Scientist: The target is chorismate mutase from an Acidobacteriota bacterium: MKLEEWRNEIDSIDAEITRLVNHRAMIARQIGVLKAKAGLPTVDAEREEAVMKNVCSQNTGALKDEAVVRIFRRIIHESRQMQIESNRQMFKNGAEVGR

The starting minibinder is: MEKEEILKILDRLDKRLDELFDRVFEKQQIQFKALDRLENKMDETDDEEYLKKLEEGYKEVDKILVDLSEIQANIVKGMQIVYKKKKELEEE

Colleague: Every structure and binding effect here is a computer prediction, not a measurement.

Scientist: What does Lys86Gln do, in the binder's second helix?

Colleague: Lys86 has no lasting target contact. The mutant scores far below the starting design, which remains our template. The model cannot place it reliably on the target, a result the contacts don't explain.

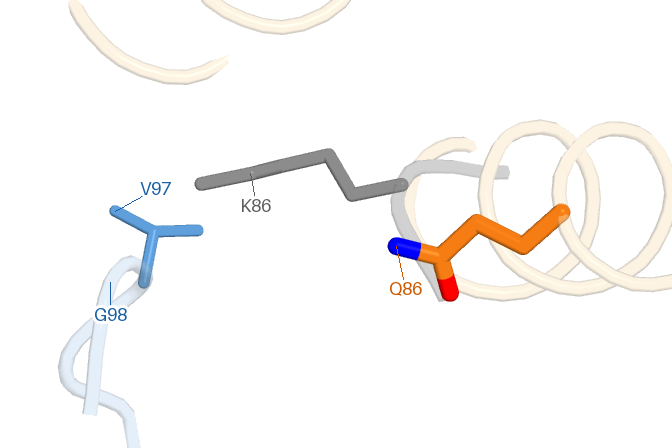
Lys86Gln, overlaid on the template's pose near target Val97 and Gly98, with the old side chain gray, the new one orange and target residues blue. Throughout, dashed lines are the polar contacts of just the one model drawn; only those that persist from model to model count as bonds in the text.

Scientist: What about Gln29Arg with Asp43Trp, in the first helix?

Colleague: Gln29 grazes target Gln81 and Ile84, and Asp43 forms a salt bridge with target Arg74. The pair is predicted to be neutral, so the template stays. Arg29 makes no stable contact, while Trp43 lies against target Arg70 and Ile71. Binder Asp36 now pairs with Arg74, perhaps compensating for the lost bridge.

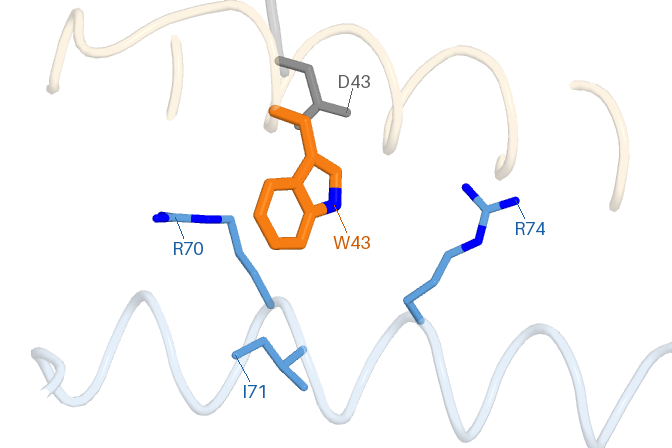
Asp43Trp with target Arg70, Ile71 and Arg74.

Scientist: And a larger ring in that helix, Phe21Trp?

Colleague: Phe21 rests against target Arg88 and Phe91. The modelled interaction hardly moves, and Phe21 stays. Tryptophan keeps both partners and adds target Asn87, so there seems to be room but little to gain.

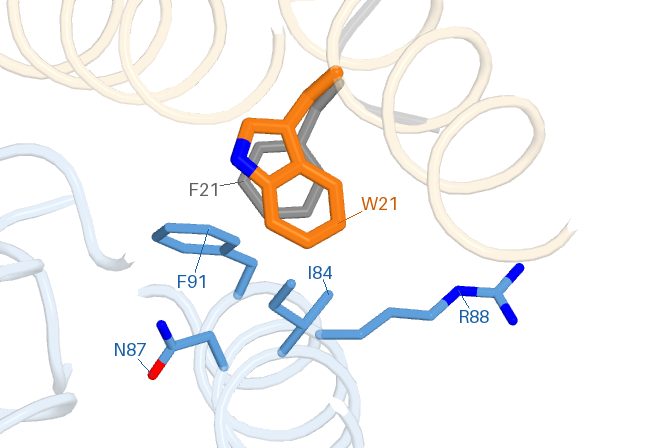
Phe21Trp with target Ile84, Asn87, Arg88 and Phe91.

Scientist: How does Asp14Ser fare?

Colleague: Asp14, in the first helix, has no regular partner on the target. The mutant scores level with the template and is set aside. Serine finds no partner either, and binder Asp18 loses its salt bridge to target Lys92, apparently at little cost.

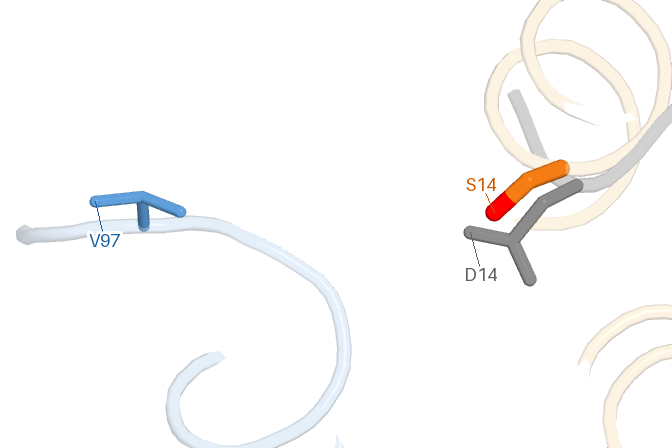
Asp14Ser near target Val97.

Scientist: Back at position 86, what about Lys86Arg?

Colleague: The lysine, again, has no lasting contact. This change is predicted to be neutral and isn't kept. Arginine also stays clear of the target, though binder Asp18 now touches target Arg99. Since arginine is tolerated and glutamine isn't, positive charge may matter indirectly here.

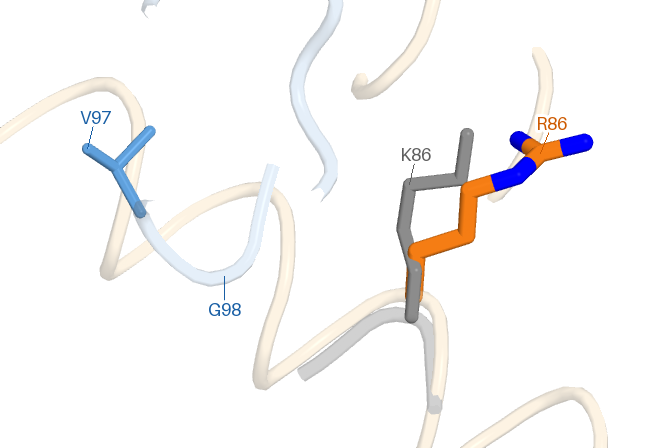
Lys86Arg near target Val97 and Gly98.

Scientist: What happens with Phe32Leu?

Colleague: Phe32, midway along the first helix, lies against target His77, Arg80, Gln81 and Ile84. The mutant is predicted to bind better and becomes the template. Leu32 touches Gln81 and makes a backbone hydrogen bond with His77. Binder Asp36 and Glu39 settle against His77, and binder Ser69 against target Pro41. Perhaps the smaller side chain lets the surrounding surfaces fit together more comfortably.

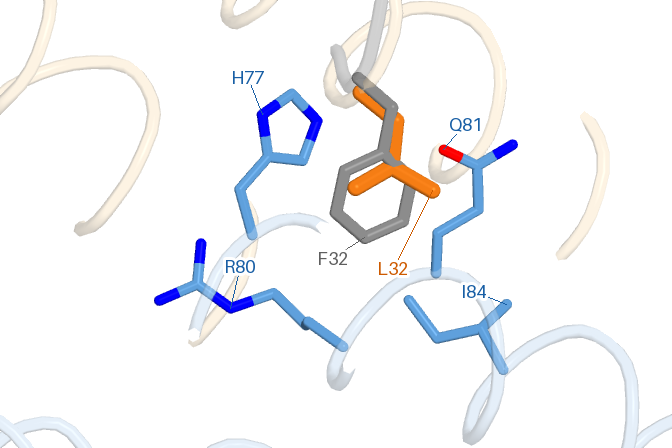
Phe32Leu with target His77, Arg80, Gln81 and Ile84.

Scientist: And Ile6Lys together with Gln28Met?

Colleague: Both are in the first helix, Ile6 away from the interface and Gln28 against target Ile84. The modelled interaction gets stronger, and both changes carry forward. Lys6 makes no stable contact, while Met28 stays on Ile84, now joined by binder Leu32. Binder Asp36 also pairs with target Arg74. Nonpolar methionine plausibly suits isoleucine better than an amide does, but neither change can be credited alone.

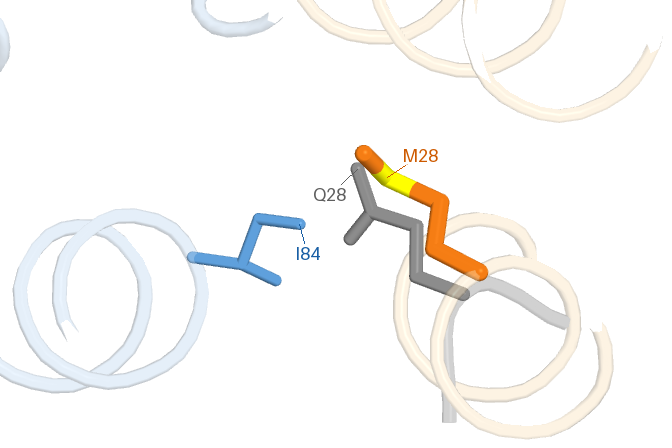
Gln28Met with target Ile84.

Scientist: What about the isomer swap Leu32Ile?

Colleague: In this template, Leu32 touches target His77, Arg80, Gln81 and Ile84. The mutant scores below it, so leucine stays. Isoleucine keeps those contacts except Arg80. It is equally hydrophobic but branches nearer the backbone, which suggests that shape matters here.

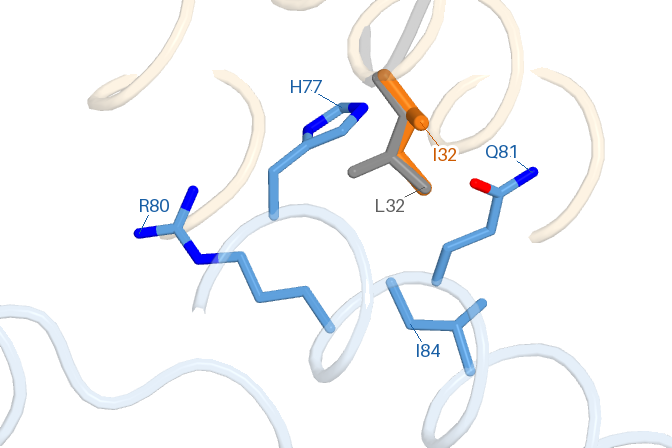
Leu32Ile with target His77, Arg80, Gln81 and Ile84.

Scientist: How do Glu55Pro and Val76Leu do together?

Colleague: In the second helix, Glu55 forms a salt bridge with target Arg73, and Val76 meets target Phe91. By the model, this mutant is much less likely to bind, and it is dropped. No dependable bound arrangement emerges. Proline could disrupt the helix as well as removing the bridge, or leucine could crowd Phe91; their effects can't be separated.

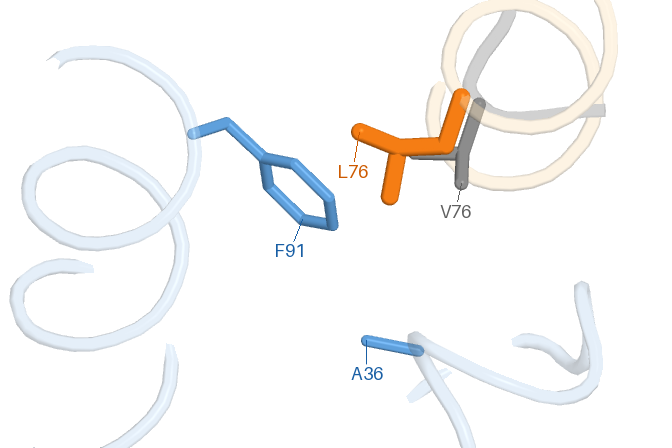
Val76Leu near target Ala36 and Phe91.

Scientist: And Tyr83Trp, late in the second helix?

Colleague: Tyr83 lies against Gly98 and Arg99 at the target's tail. The change is predicted to be beneficial and joins the template. Trp83 keeps Arg99 and reaches target Phe91 and Val97, so its broader ring probably covers more nonpolar surface. Binder Leu32 meanwhile loses touch with target Ile84.

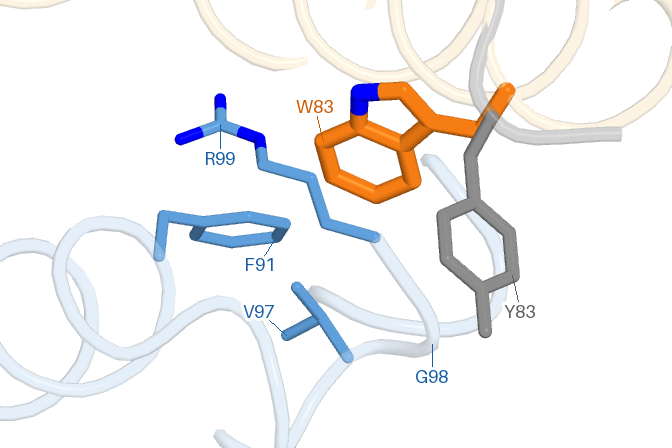
Tyr83Trp with target Phe91, Val97, Gly98 and Arg99.

Scientist: What does Val66Ile do?

Colleague: Val66, in the second helix, only brushes target Val43 and Ala45. Predicted binding is essentially unchanged, and valine stays. Isoleucine makes firmer contact with Ala45, but that seems too minor to matter.

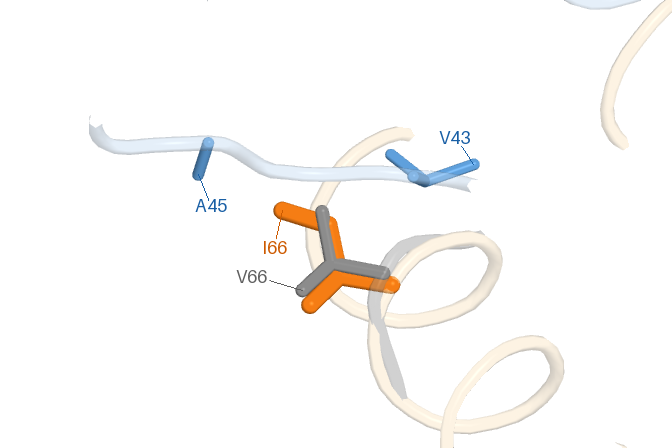
Val66Ile with target Val43 and Ala45.

Scientist: Suppose we restore the original ring with Leu32Phe?

Colleague: Leu32 now touches target His77 and Gln81. The modelled interaction gets weaker, so the template stands. Phenylalanine adds target Arg80 and Ile84, but binder Leu65 loses target Val43 and Arg80. The ring may win its contacts at the second helix's expense.

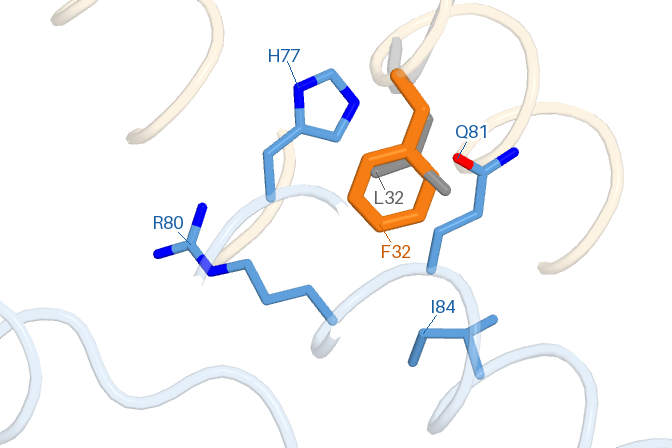
Leu32Phe with target His77, Arg80, Gln81 and Ile84.

Scientist: What about Trp83Ala?

Colleague: Trp83 spans target Phe91, Val97 and Arg99. The mutant is predicted to bind worse, and tryptophan stays. Alanine only skims target Val97 and Gly98. Binder Met79 and Gln80 pick up Val97, but apparently can't replace the large ring.

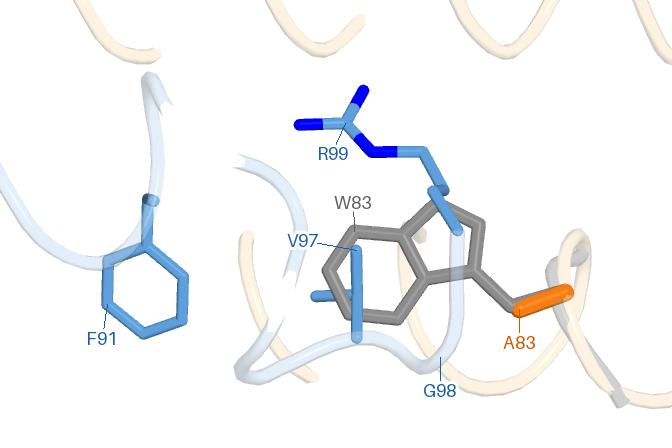
Trp83Ala with target Phe91, Val97, Gly98 and Arg99.

Scientist: And adding a charge with Asn40Glu?

Colleague: Asn40, in the first helix, hydrogen-bonds to target Arg74. The mutant scores about the same as the template and isn't adopted. Glutamate forms no lasting contact despite the nearby arginine, and binder Asp43 loses its bridge to Arg74. New contacts from binder Leu35 and Asp36 to target His77 may offset the losses.

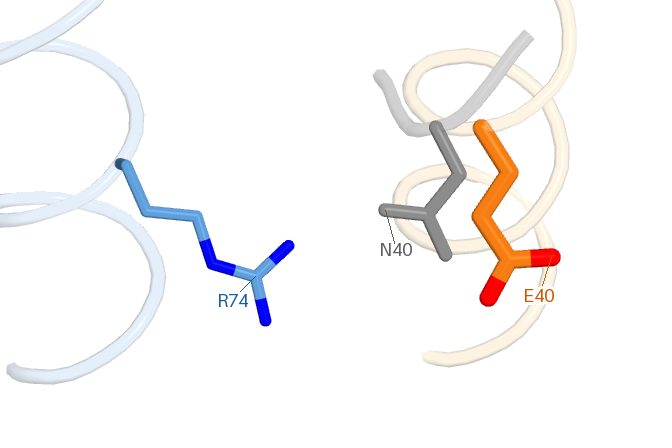
Asn40Glu near target Arg74.

Scientist: How about reversing a charge with Lys87Glu?

Colleague: Lys87, near the second helix's end, hydrogen-bonds to the backbone of target Gly98. The predicted effect is neutral, and lysine remains. Glutamate loses that bond, which suggests it contributes little.

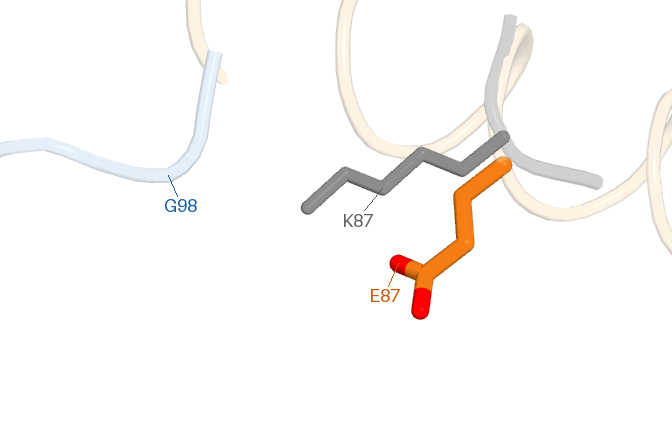
Lys87Glu near target Gly98.

Scientist: What does Leu32Tyr give?

Colleague: Leu32 has target His77 and Gln81 as partners. This change is predicted to be deleterious, so we keep leucine. Tyrosine touches both, makes a backbone hydrogen bond with His77 and adds target Arg80 and Ile84. However, binder Asn40 loses target Arg74, and binder Leu65 loses target Val43. As with phenylalanine, the bulk seems to disturb contacts elsewhere.

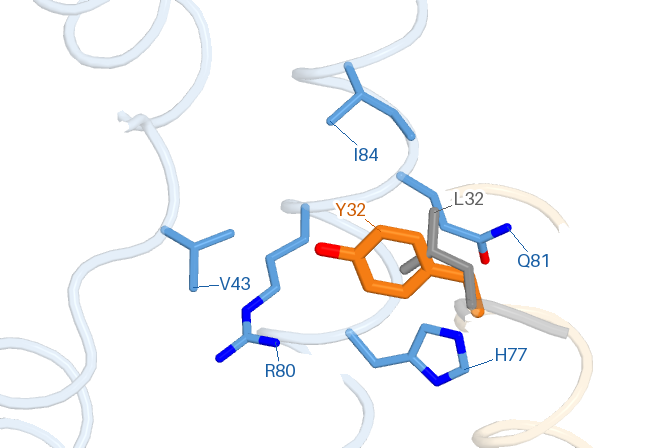
Leu32Tyr with target Val43, His77, Arg80, Gln81 and Ile84.

Scientist: And Ser69Glu?

Colleague: From the second helix, Ser69 hydrogen-bonds to the backbone of target loop residues Thr42 and Val43, and nestles against Val43. The mutant scores far below the template and is discarded. Glutamate still bonds to both residues and even forms a salt bridge with target Arg80, while binder Leu65 loses Val43. Those contacts hardly explain so large a drop. Possibly a long, charged side chain is costly to bury against this loop.

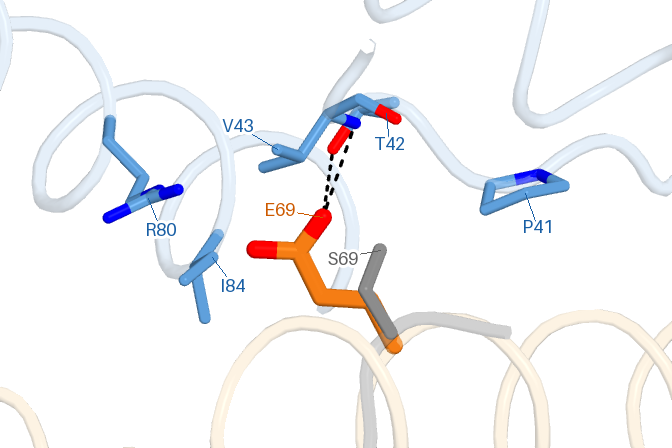
Ser69Glu with target Pro41, Thr42, Val43, Arg80 and Ile84.

Scientist: What about Lys77Glu with Gln80Phe, further along that helix?

Colleague: Binder Lys77 rests on target Gly39, and binder Gln80 hydrogen-bonds to the backbone of target Lys37. The modelled interaction gets much weaker, and neither change is kept. Glu77 has no stable partner, and Phe80, unable to make that bond, touches target Val97 instead. Binder Asp14 and Asp18 also lose salt bridges to target Arg99. Losing the hold on Lys37 and Gly39 may be responsible, though either change could be to blame.

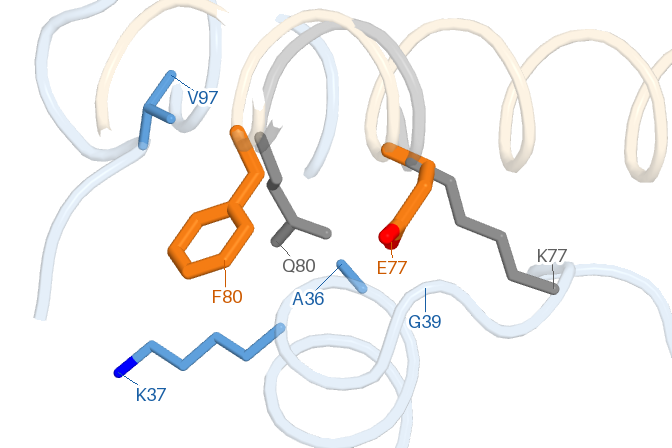
Lys77Glu and Gln80Phe with target Ala36, Lys37, Gly39 and Val97.

Scientist: How does Glu39Ile fare?

Colleague: Glu39, in the first helix, lies against target Arg73 and Arg74, with a salt bridge and a backbone hydrogen bond to Arg74. The mutant is more likely to bind, by the model, and becomes the template. Ile39 touches both arginines and target His77. Binder Met42 gains Arg73 and binder Leu32 regains target Ile84, although binder Asp43 and Glu55 lose their salt bridges. Arginine has a hydrocarbon stem, and covering it may be worth more here than pairing exposed charges.

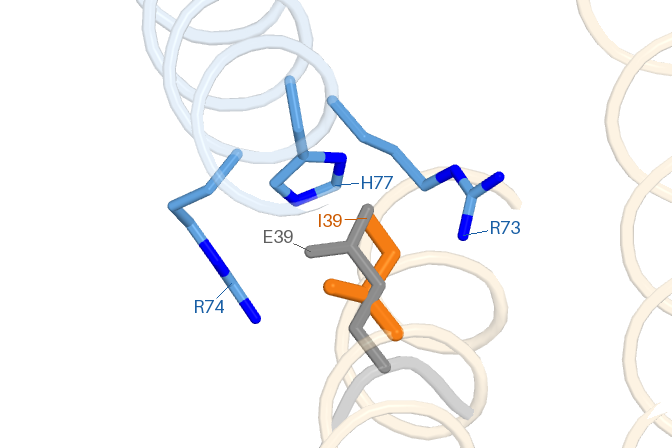
Glu39Ile with target Arg73, Arg74 and His77.

Scientist: Which design is best overall?

Colleague: That one, carrying Ile6Lys, Gln28Met, Phe32Leu, Glu39Ile and Tyr83Trp. It scores far above the start, with a confidently predicted interface. Its sequence is: MEKEEKLKILDRLDKRLDELFDRVFEKMQIQLKALDRLINKMDETDDEEYLKKLEEGYKEVDKILVDLSEIQANIVKGMQIVWKKKKELEEE

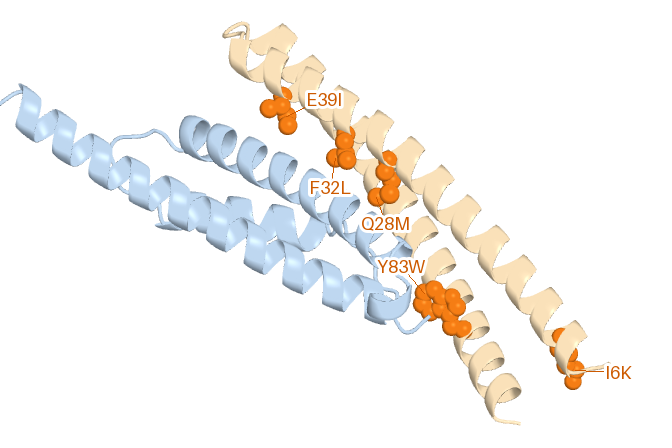
The final complex, with the target pale blue, the binder pale orange and side chains that differ from the start as orange spheres.

Scientist: So what does this target want from a binder?

Colleague: The predictions favor nonpolar side chains along the binder's first helix: isoleucine at 39 against target Arg73, Arg74 and His77, and leucine at 32 against His77, Gln81 and Ile84. Met28, introduced only alongside Lys6, and the rings at 21 and 25 extend that strip across target Ile84, Arg88 and Phe91. Binder aspartates pair with target Arg74, Arg80, Arg88 and Arg99, though some salt bridges seem expendable.

On the second helix, they favor tryptophan at 83 against target Phe91, Val97 and Arg99, and serine over glutamate at 69 against the backbone of target Thr42 and Val43. Position 86 appears to need a positive side chain, for unclear reasons.

They argue against aromatic rings or isoleucine at 32, alanine at 83, glutamine at 86, and the pairs Glu55Pro with Val76Leu and Lys77Glu with Gln80Phe. Extra contacts alone don't ensure better predicted binding; how a side chain fits with its neighbours seems to matter more.